User: The target is a sigma factor from Micromonospora, possibly just one domain of it.

Target sequence: MIDEYDFDRCYEVYYPRLVQLAYTSTGDPASAHAIAQTAFREAWRHWNLLSAADPIGWLRQRVVSLSAARHGSPDATRPAPGLDPRPPLTAAQLRNQARHGFAAWLPAWWRRPRID

Starting minibinder: SEESLRKLKADAEETRRNIAAIEEALERGDLSEEQRREAEIMLRENQSALPDLQQLIERAEAKIRAA

The predicted pose of the binder on its target:
């Protein structure tokens, strides 16, 4: 209960800053939100360890790593819409997504058997 | 705690499985251009998670030793 409160507060306060950081690197609002949401899901899964040290520093480093994974794929051919930095999910919704591990990172077409 | 360590190790194992599956899919070459691009991003994202998970595992192991 106290861990959920501390996490939810951190998410509400820092999500806009982290999505802005991702947007600086990606230039794409959808990518920036995907990156920030992934970083926070990972942080929740391991919040006990992260909250005892520097969870914001960890989150920032993770956003940088995830943004680099998308490096070389900027959409420079089209002006990006302005970034709405508000989180698209509530903290509770994001925590629920995180309880299923990393399998939720894969798109629906992934691992689909081919039918010949 | 022991539970935290077990969860971290399970996540690292899942990440390694994801990497292997993505590499296999990319080698088969049966993905569309959009699917291949998405798979390459996912590969790099999963690869970047392993060092962070390993650091958390080491932190959890140290905490157990100190207890």
């Amino acid at each position: 209960m106290i861990d959920e409160y501390d996490f939810d507060r951190c998410y509400e306060v820092y999500y806009p800053r982290l999505v802005q950081l991702a947007y600086t690197s990606t230039g794409d609002p959808a990518s920036a939100h995907a990156i920030a949401q992934t970083a926070f899901r990972e942080a929740w899964r391991h919040w006990n360890l992260l909250s005892a040290a520097d969870p914001i520093g960890w989150l920032r480093q993770r956003v940088v790593s995830l943004s680099a994974a998308r490096h070389g794929s900027p959409d420079a051919t089209r002006p990006a819409p302005g970034l709405d930095p508000r989180p698209p999910l509530t903290a509770a919704q994001l925590r629920n997504q995180a309880r299923h591990g990393f399998a939720a990172w894969l798109p629906a077409w992934w691992r689909r058997p081919r039918i010949d | 705690s022991e539970e935290s360590l077990r969860k971290l190790k399970a996540d690292a194992e899942e990440t390694r499985r994801n990497i292997a599956a993505i590499e296999e899919a990319l080698e088969r070459g049966d993905l569309s251009e959009e699917q291949r691009r998405e798979a390459e991003i996912m590969l790099r994202e999963n690869q970047s998670a392993l060092p962070d998970l390993q650091q958390l595992i080491e932190r959890a192991e140290a905490k157990i030793r100190a207890a």

All structures and binding outcomes here are computed predictions, not laboratory measurements.

For the binder variant p.Gln35Tyr + p.Ile41Tyr + p.Glu45Asp, which way does predicted binding move?

Reply: Sharply downward, so the starting design remains the incumbent. On the binder's second helix, Gln35 and Ile41 originally rest against target Trp109 and Arg70 respectively, while Glu45 forms a salt bridge with that arginine. With two bulky rings and a shorter acid, the binder has no reliable placement, and no single replacement can be blamed.

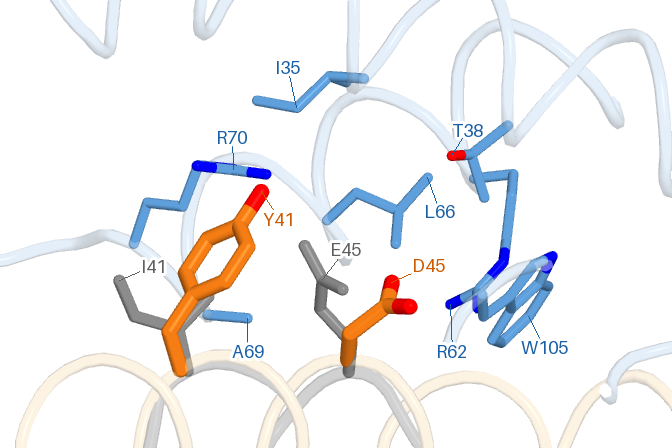
p.Glu45Asp and p.Ile41Tyr are overlaid on the earlier pose near target Arg62, Leu66 and Arg70, with old side chains gray, new ones orange and target residues blue. Each close-up shows one of several predicted models, with close polar atoms joined by dashes; only those that persist from model to model count as bonds in the text.

User: Suppose p.Glu14Met is introduced. What happens to binding?

Reply: It is predicted to weaken, so Glu14 stays. This first-helix glutamate hydrogen-bonds to the backbone of target Phe102 and Ala103. Methionine has similar reach but lacks the carboxylate, which may explain why the variant's position becomes uncertain.

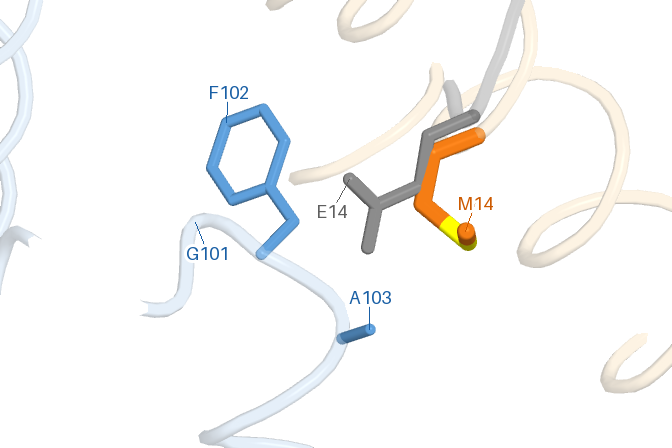
p.Glu14Met is shown beside target Gly101, Phe102 and Ala103.

User: Does p.Ala25Gln + p.Ser48Gln + p.Asp52Glu retain less predicted affinity than the incumbent?

Reply: Yes, it is predicted to retain less and is dropped. Binder Ala25 sits against target Trp110, Ser48 hydrogen-bonds to target Arg62, and Asp52 grazes target Trp58 and Arg62. All three side chains lengthen, so crowding is possible, but there is no dependable complex to confirm it.

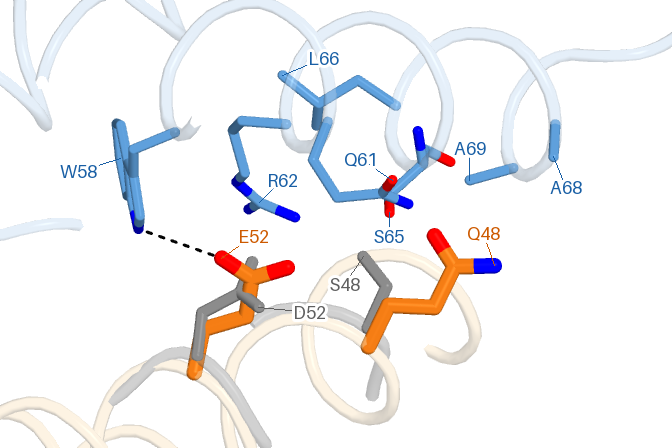
p.Ser48Gln and p.Asp52Glu appear near target Trp58, Arg62 and Ser65.

User: True or false: relative to the incumbent, p.Asn46Arg favors predicted binding.

Reply: True, by a large margin, and it becomes the incumbent. Binder Asn46, on the second helix, has no consistent partner. Arginine forms a salt bridge with target Glu42 and lies against target Phe102, while binder Asn18 and Leu31 gain contacts with target Phe102 and Trp109 respectively. These gains apparently outweigh the nearby positive charge of target Arg62 and the loss of binder Glu14's hydrogen bonds in this model.

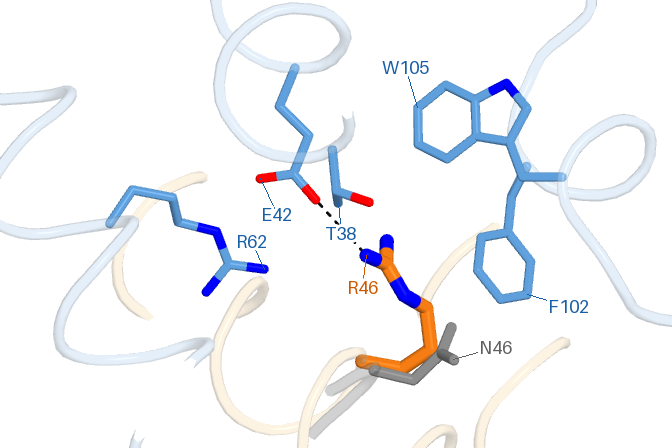
p.Asn46Arg is shown with target Glu42, Arg62 and Phe102.

User: For p.Arg17His, what is the direction of any change?

Reply: Downward: predicted binding deteriorates, and Arg17 is kept. This first-helix arginine has no stable contact with the target, and histidine only brushes target Arg112. The contacts do not explain the decline.

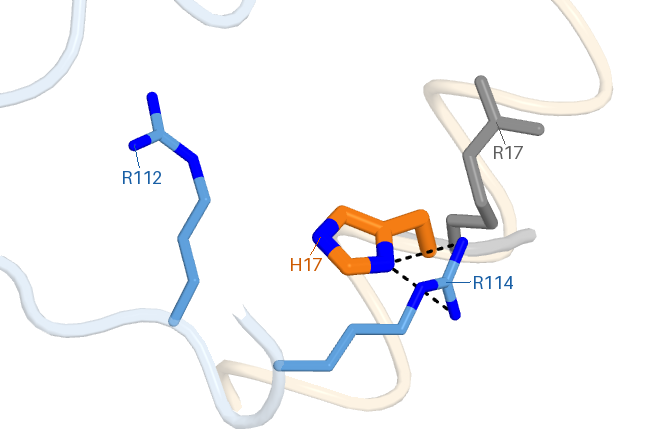
p.Arg17His appears near target Arg112 and Arg114.

User: Suppose the binder carries p.Asp11Asn. How does it fare?

Reply: Binding is expected to weaken greatly, so Asp11 stays. From the first helix, it forms a salt bridge with target Arg45 and a hydrogen bond with target His46. Asparagine is nearly the same size but neutral, and the variant cannot be placed with confidence, suggesting that the charge matters.

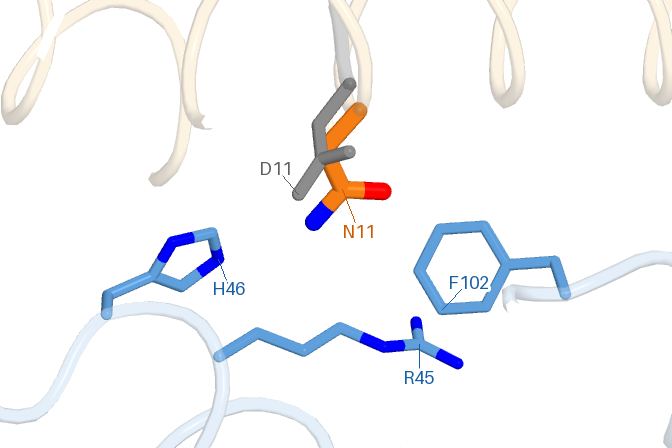
p.Asp11Asn is drawn with target Arg45, His46 and Phe102.

User: Does p.Lys7Leu + p.Glu45Asp + p.Asp52Phe retain less predicted affinity than the incumbent?

Reply: No, it is predicted to hold more, and all three replacements carry forward. Where binder Asp52 hardly reaches the target, phenylalanine lies across target Trp58, Gln61, Arg62 and Ser65. Binder Leu7 gives up lysine's hydrogen bond to the backbone of target Arg45 but rests against both Arg45 and His46. Binder Asp45 preserves glutamate's contacts, including the salt bridge to target Arg70. Added nonpolar packing plausibly helps, though the trial isolates no replacement.

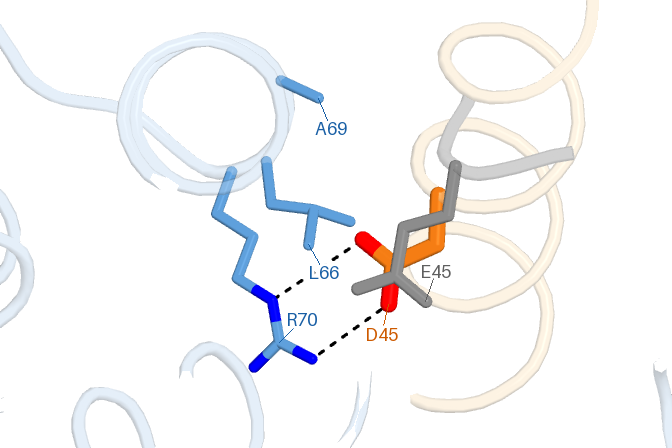
p.Glu45Asp is shown beside target Leu66, Ala69 and Arg70.

User: True or false: p.Leu8Lys + p.Glu14Arg + p.Leu53Tyr favors predicted binding.

Reply: False; it strongly disfavors predicted binding, and the incumbent stands. Binder Leu8 touches target His46, Leu53 touches target Phe102, and Glu14 again hydrogen-bonds to the target backbone in the incumbent. The variant yields no trustworthy arrangement. Arginine cannot accept hydrogen bonds as glutamate does, but replacing the leucines with a charge and a larger ring could also hurt.

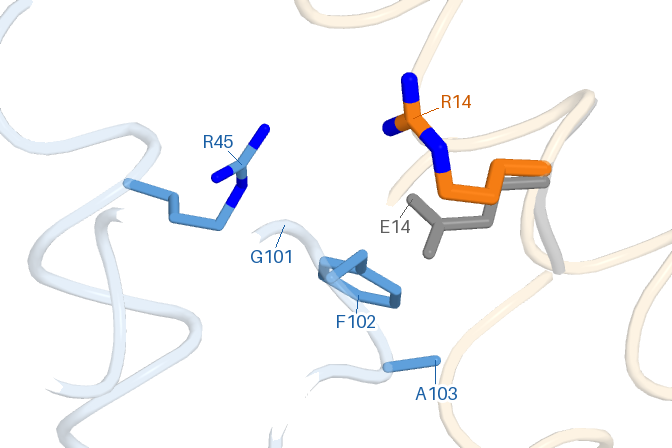
p.Glu14Arg is overlaid on the earlier pose near target Arg45, Phe102 and Ala103.

User: For p.Ser4His + p.Glu14Leu + p.Glu38Gln, which way does binding go?

Reply: Steeply downward in the prediction, so none is kept. Binder Ser4 only skims target Asn48, whereas Glu14 hydrogen-bonds to the target backbone and Glu38 to target Trp109. The variant's contacts are unresolved. Leucine's inability to form side-chain hydrogen bonds fits the other results at position 14, although its share of the loss is unknown.

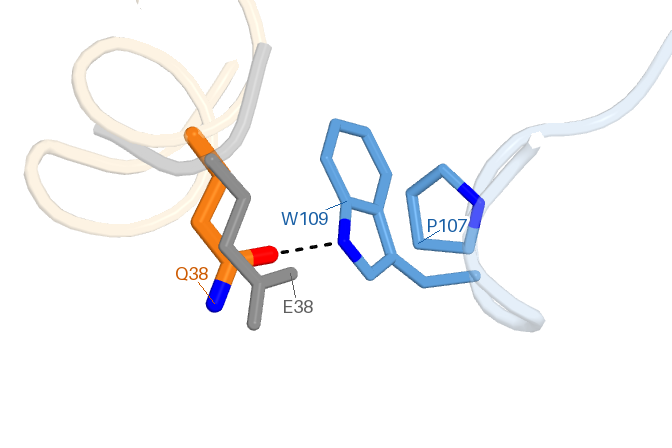
p.Glu38Gln appears with target Pro107 and Trp109.

User: Suppose p.Thr15Met + p.Arg28Glu + p.Phe52Ala is introduced. What follows?

Reply: Predicted binding weakens greatly, and the incumbent stays. Binder Met15 settles against target Phe102, which threonine only grazes, and position 28 has no steady partner either way. Binder Ala52 loses most of the ring's packing, and Asp45 loses its backbone hydrogen bond to target Arg62. Those losses may contribute, but the three effects cannot be separated.

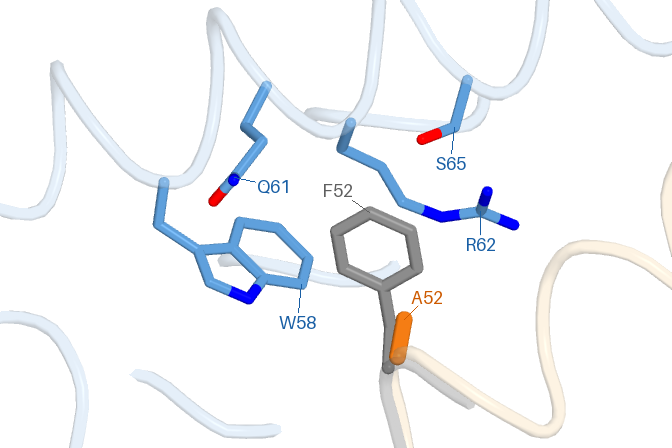
p.Phe52Ala is shown against target Trp58, Gln61, Arg62 and Ser65.

User: Does p.Gln35Phe retain less predicted affinity than the incumbent?

Reply: Yes, its modelled affinity is lower, so Gln35 remains. Both side chains lie against target Trp109, and binder Ala21 even gains contact with target Trp110. The contacts leave the drop unexplained, but they show that placing a ring beside a tryptophan does not guarantee a gain.

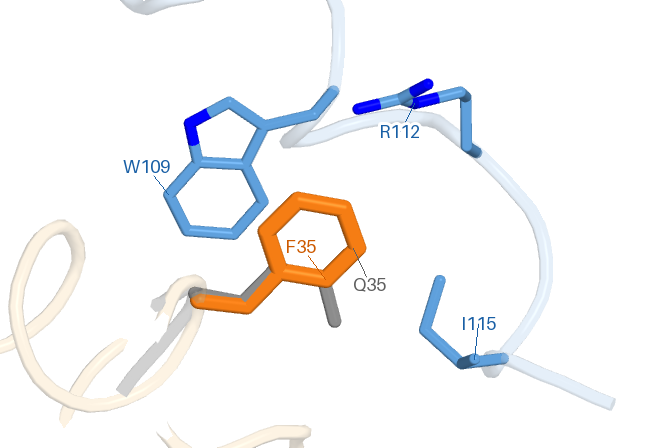
p.Gln35Phe is drawn near target Trp109, Arg112 and Ile115.

User: True or false: p.Ser4Ala + p.Leu7Glu + p.Phe52Ser favors predicted binding.

Reply: False; predicted binding is about the same, and the incumbent is retained. Binder position 4 loses a faint contact with target Asn48, position 7 leaves target Arg45 and His46, and Ser52 just reaches target Trp58 and Arg62. The contacts do not explain why losing this packing costs so little. Evidently, binder Leu7 and Phe52 are not indispensable.

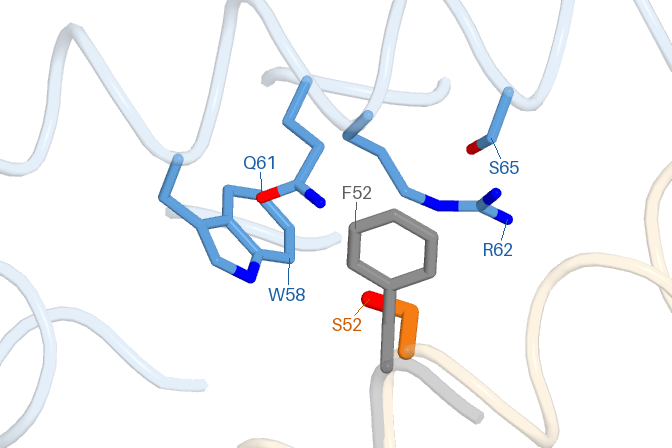
p.Phe52Ser appears beside target Trp58, Gln61, Arg62 and Ser65.

User: For p.Arg46Met + p.Ala49Arg + p.Lys63Leu, what is the direction of any change?

Reply: Upward: predicted binding improves, making this the incumbent. The salt bridge to target Glu42 passes from binder position 46 to Arg49, one helical turn along, which also keeps alanine's contact with target Phe102. Binder Met46 now rests on target Leu106, and Asp30 gains a salt bridge with target Arg114. Binder Leu63, like the lysine, scarcely meets target Leu49. Keeping the charge pair while adding nonpolar contact is a plausible explanation for the combined gain.

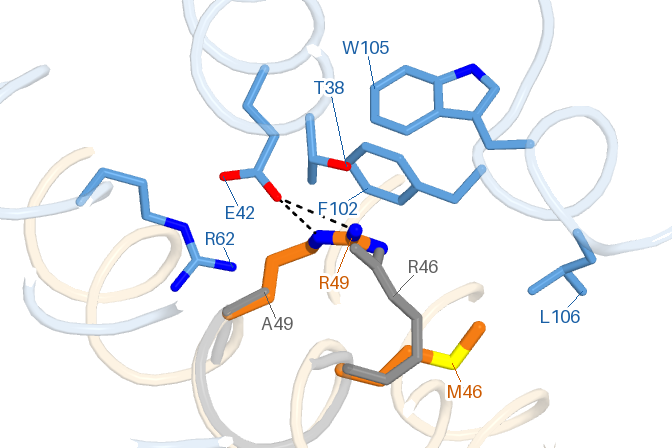
p.Ala49Arg and p.Arg46Met are shown with target Glu42, Arg62, Phe102 and Leu106.

User: Suppose the binder takes p.Arg49Ala + p.Phe52Asp + p.Leu63Lys. What happens?

Reply: Binding is predicted to fall sharply, so the variant is set aside. With binder Ala49 and Met46, neither position pairs with target Glu42. Binder Asp52 trades the ring's packing for a salt bridge to target Arg62, position 63 stays peripheral, and Glu14 loses its contacts with target Phe102. The new salt bridge seemingly cannot cover these losses.

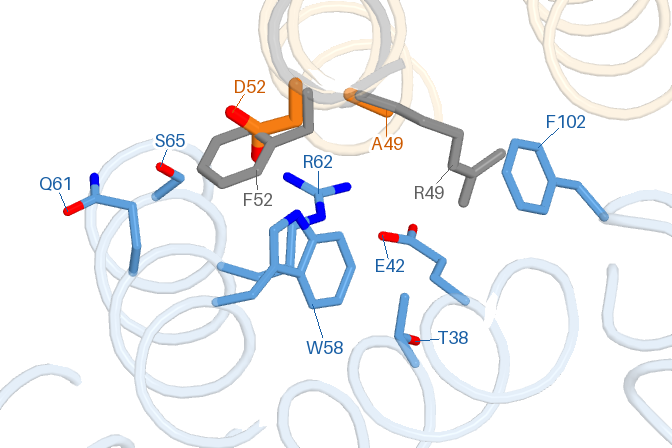
p.Arg49Ala and p.Phe52Asp appear among target Glu42, Trp58, Arg62 and Phe102.

User: Does p.Leu7Glu + p.Arg49Tyr + p.Phe52Ser retain less predicted affinity than the incumbent?

Reply: Yes, far less by prediction, and the incumbent holds. Binder Tyr49 lies against target Glu42, Arg62 and Phe102 and hydrogen-bonds to target His46, but the salt bridge is gone. Binder Glu7 and Ser52 shed packing, and Glu14 lets go of target Phe102. Since Glu7 and Ser52 are tolerated in an earlier trial, suspicion falls on losing the arginine, although the surrounding sequence differs.

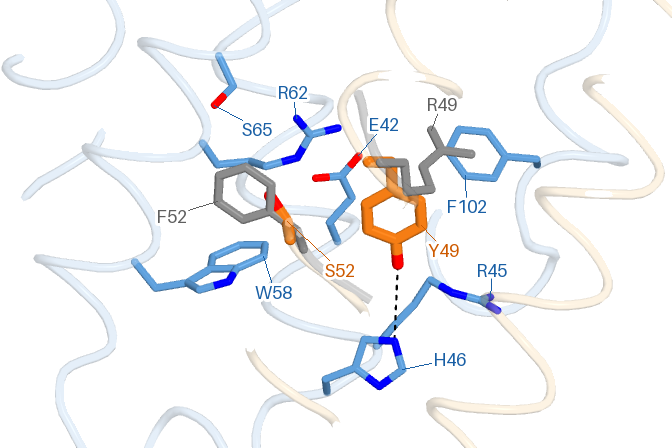
p.Arg49Tyr and p.Phe52Ser are drawn with target Glu42, His46, Trp58, Arg62 and Phe102.

User: True or false: p.Ile41Trp + p.Arg49Lys + p.Ala60Val favors predicted binding.

Reply: False; modelled binding suffers greatly, and none carries forward. In the incumbent, binder Ile41, Arg49 and Ala60 meet target Arg70, Glu42 and Leu49 respectively. The variant has no clear docking position. Lysine keeps the charge but lacks arginine's broad hydrogen-bonding group, while the other two replacements add bulk, and any of them could be responsible.

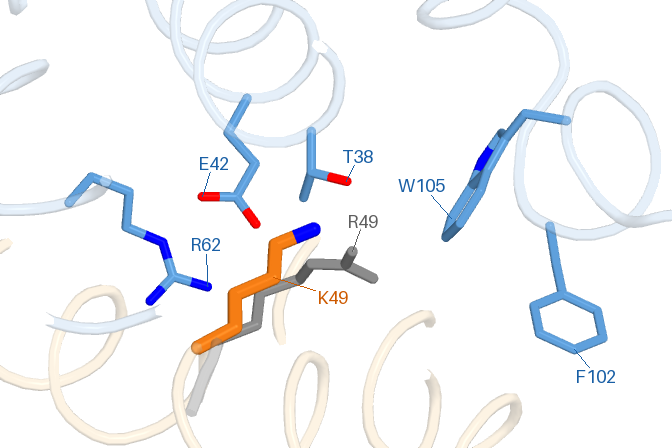
p.Arg49Lys is shown near target Glu42, Arg62 and Phe102.

User: For p.Asp11Gly, which way does binding move?

Reply: Far downward in the prediction, so Asp11 is kept. Glycine removes the side chain that pairs with target Arg45, hydrogen-bonds to target His46 and touches target Phe102, and no convincing complex emerges. It may also loosen the helix, but asparagine's similar result points to the missing carboxylate.

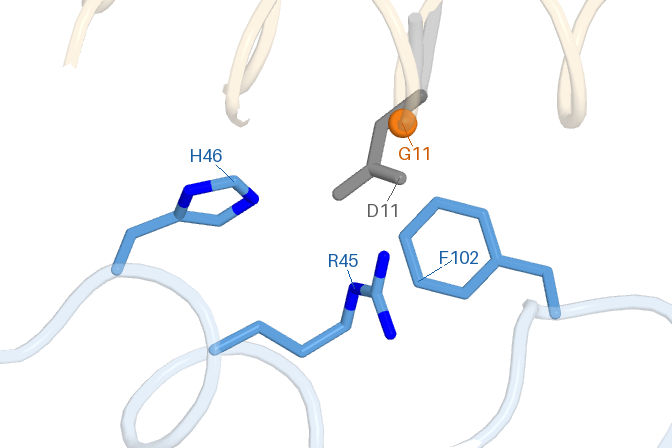
p.Asp11Gly is overlaid on the earlier pose beside target Arg45, His46 and Phe102.

User: Which design is best overall, and what does this target want from a binder?

Reply: The best carries p.Lys7Leu + p.Glu45Asp + p.Asn46Met + p.Ala49Arg + p.Asp52Phe + p.Lys63Leu. It has a confidently modelled interface and is predicted to bind far better than the start.

Final sequence: SEESLRLLKADAEETRRNIAAIEEALERGDLSEEQRREAEIMLRDMQSRLPFLQQLIERAEALIRAA

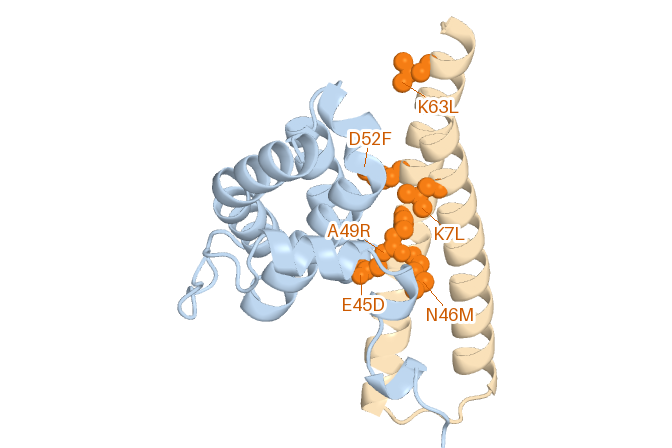
The whole final complex shows the target in pale blue, the binder in pale orange and the side chains that differ from the start as orange spheres.

The predictions favor two acids on the binder's first helix: Asp11 facing target Arg45 and His46, and Glu14 facing the backbone of target Phe102 and Ala103. On the second helix, they favor an arginine that reaches target Glu42, from either position 46 or 49. Every incumbent also has an acid at binder position 45 paired with target Arg70.

Around these polar contacts, the best design places binder Ala21, Ile22, Ala25 and Met42 on target Trp110, and binder Met46 on target Leu106. Binder Leu7 and Phe52 add packing, though the evidence for needing them is mixed.

The predictions disfavor removing either first-helix acid, as well as combinations that leave target Glu42 without an arginine. They also argue against histidine at binder position 17 and an aromatic ring at 35, and more tentatively against large rings at 41, which appear only alongside other replacements.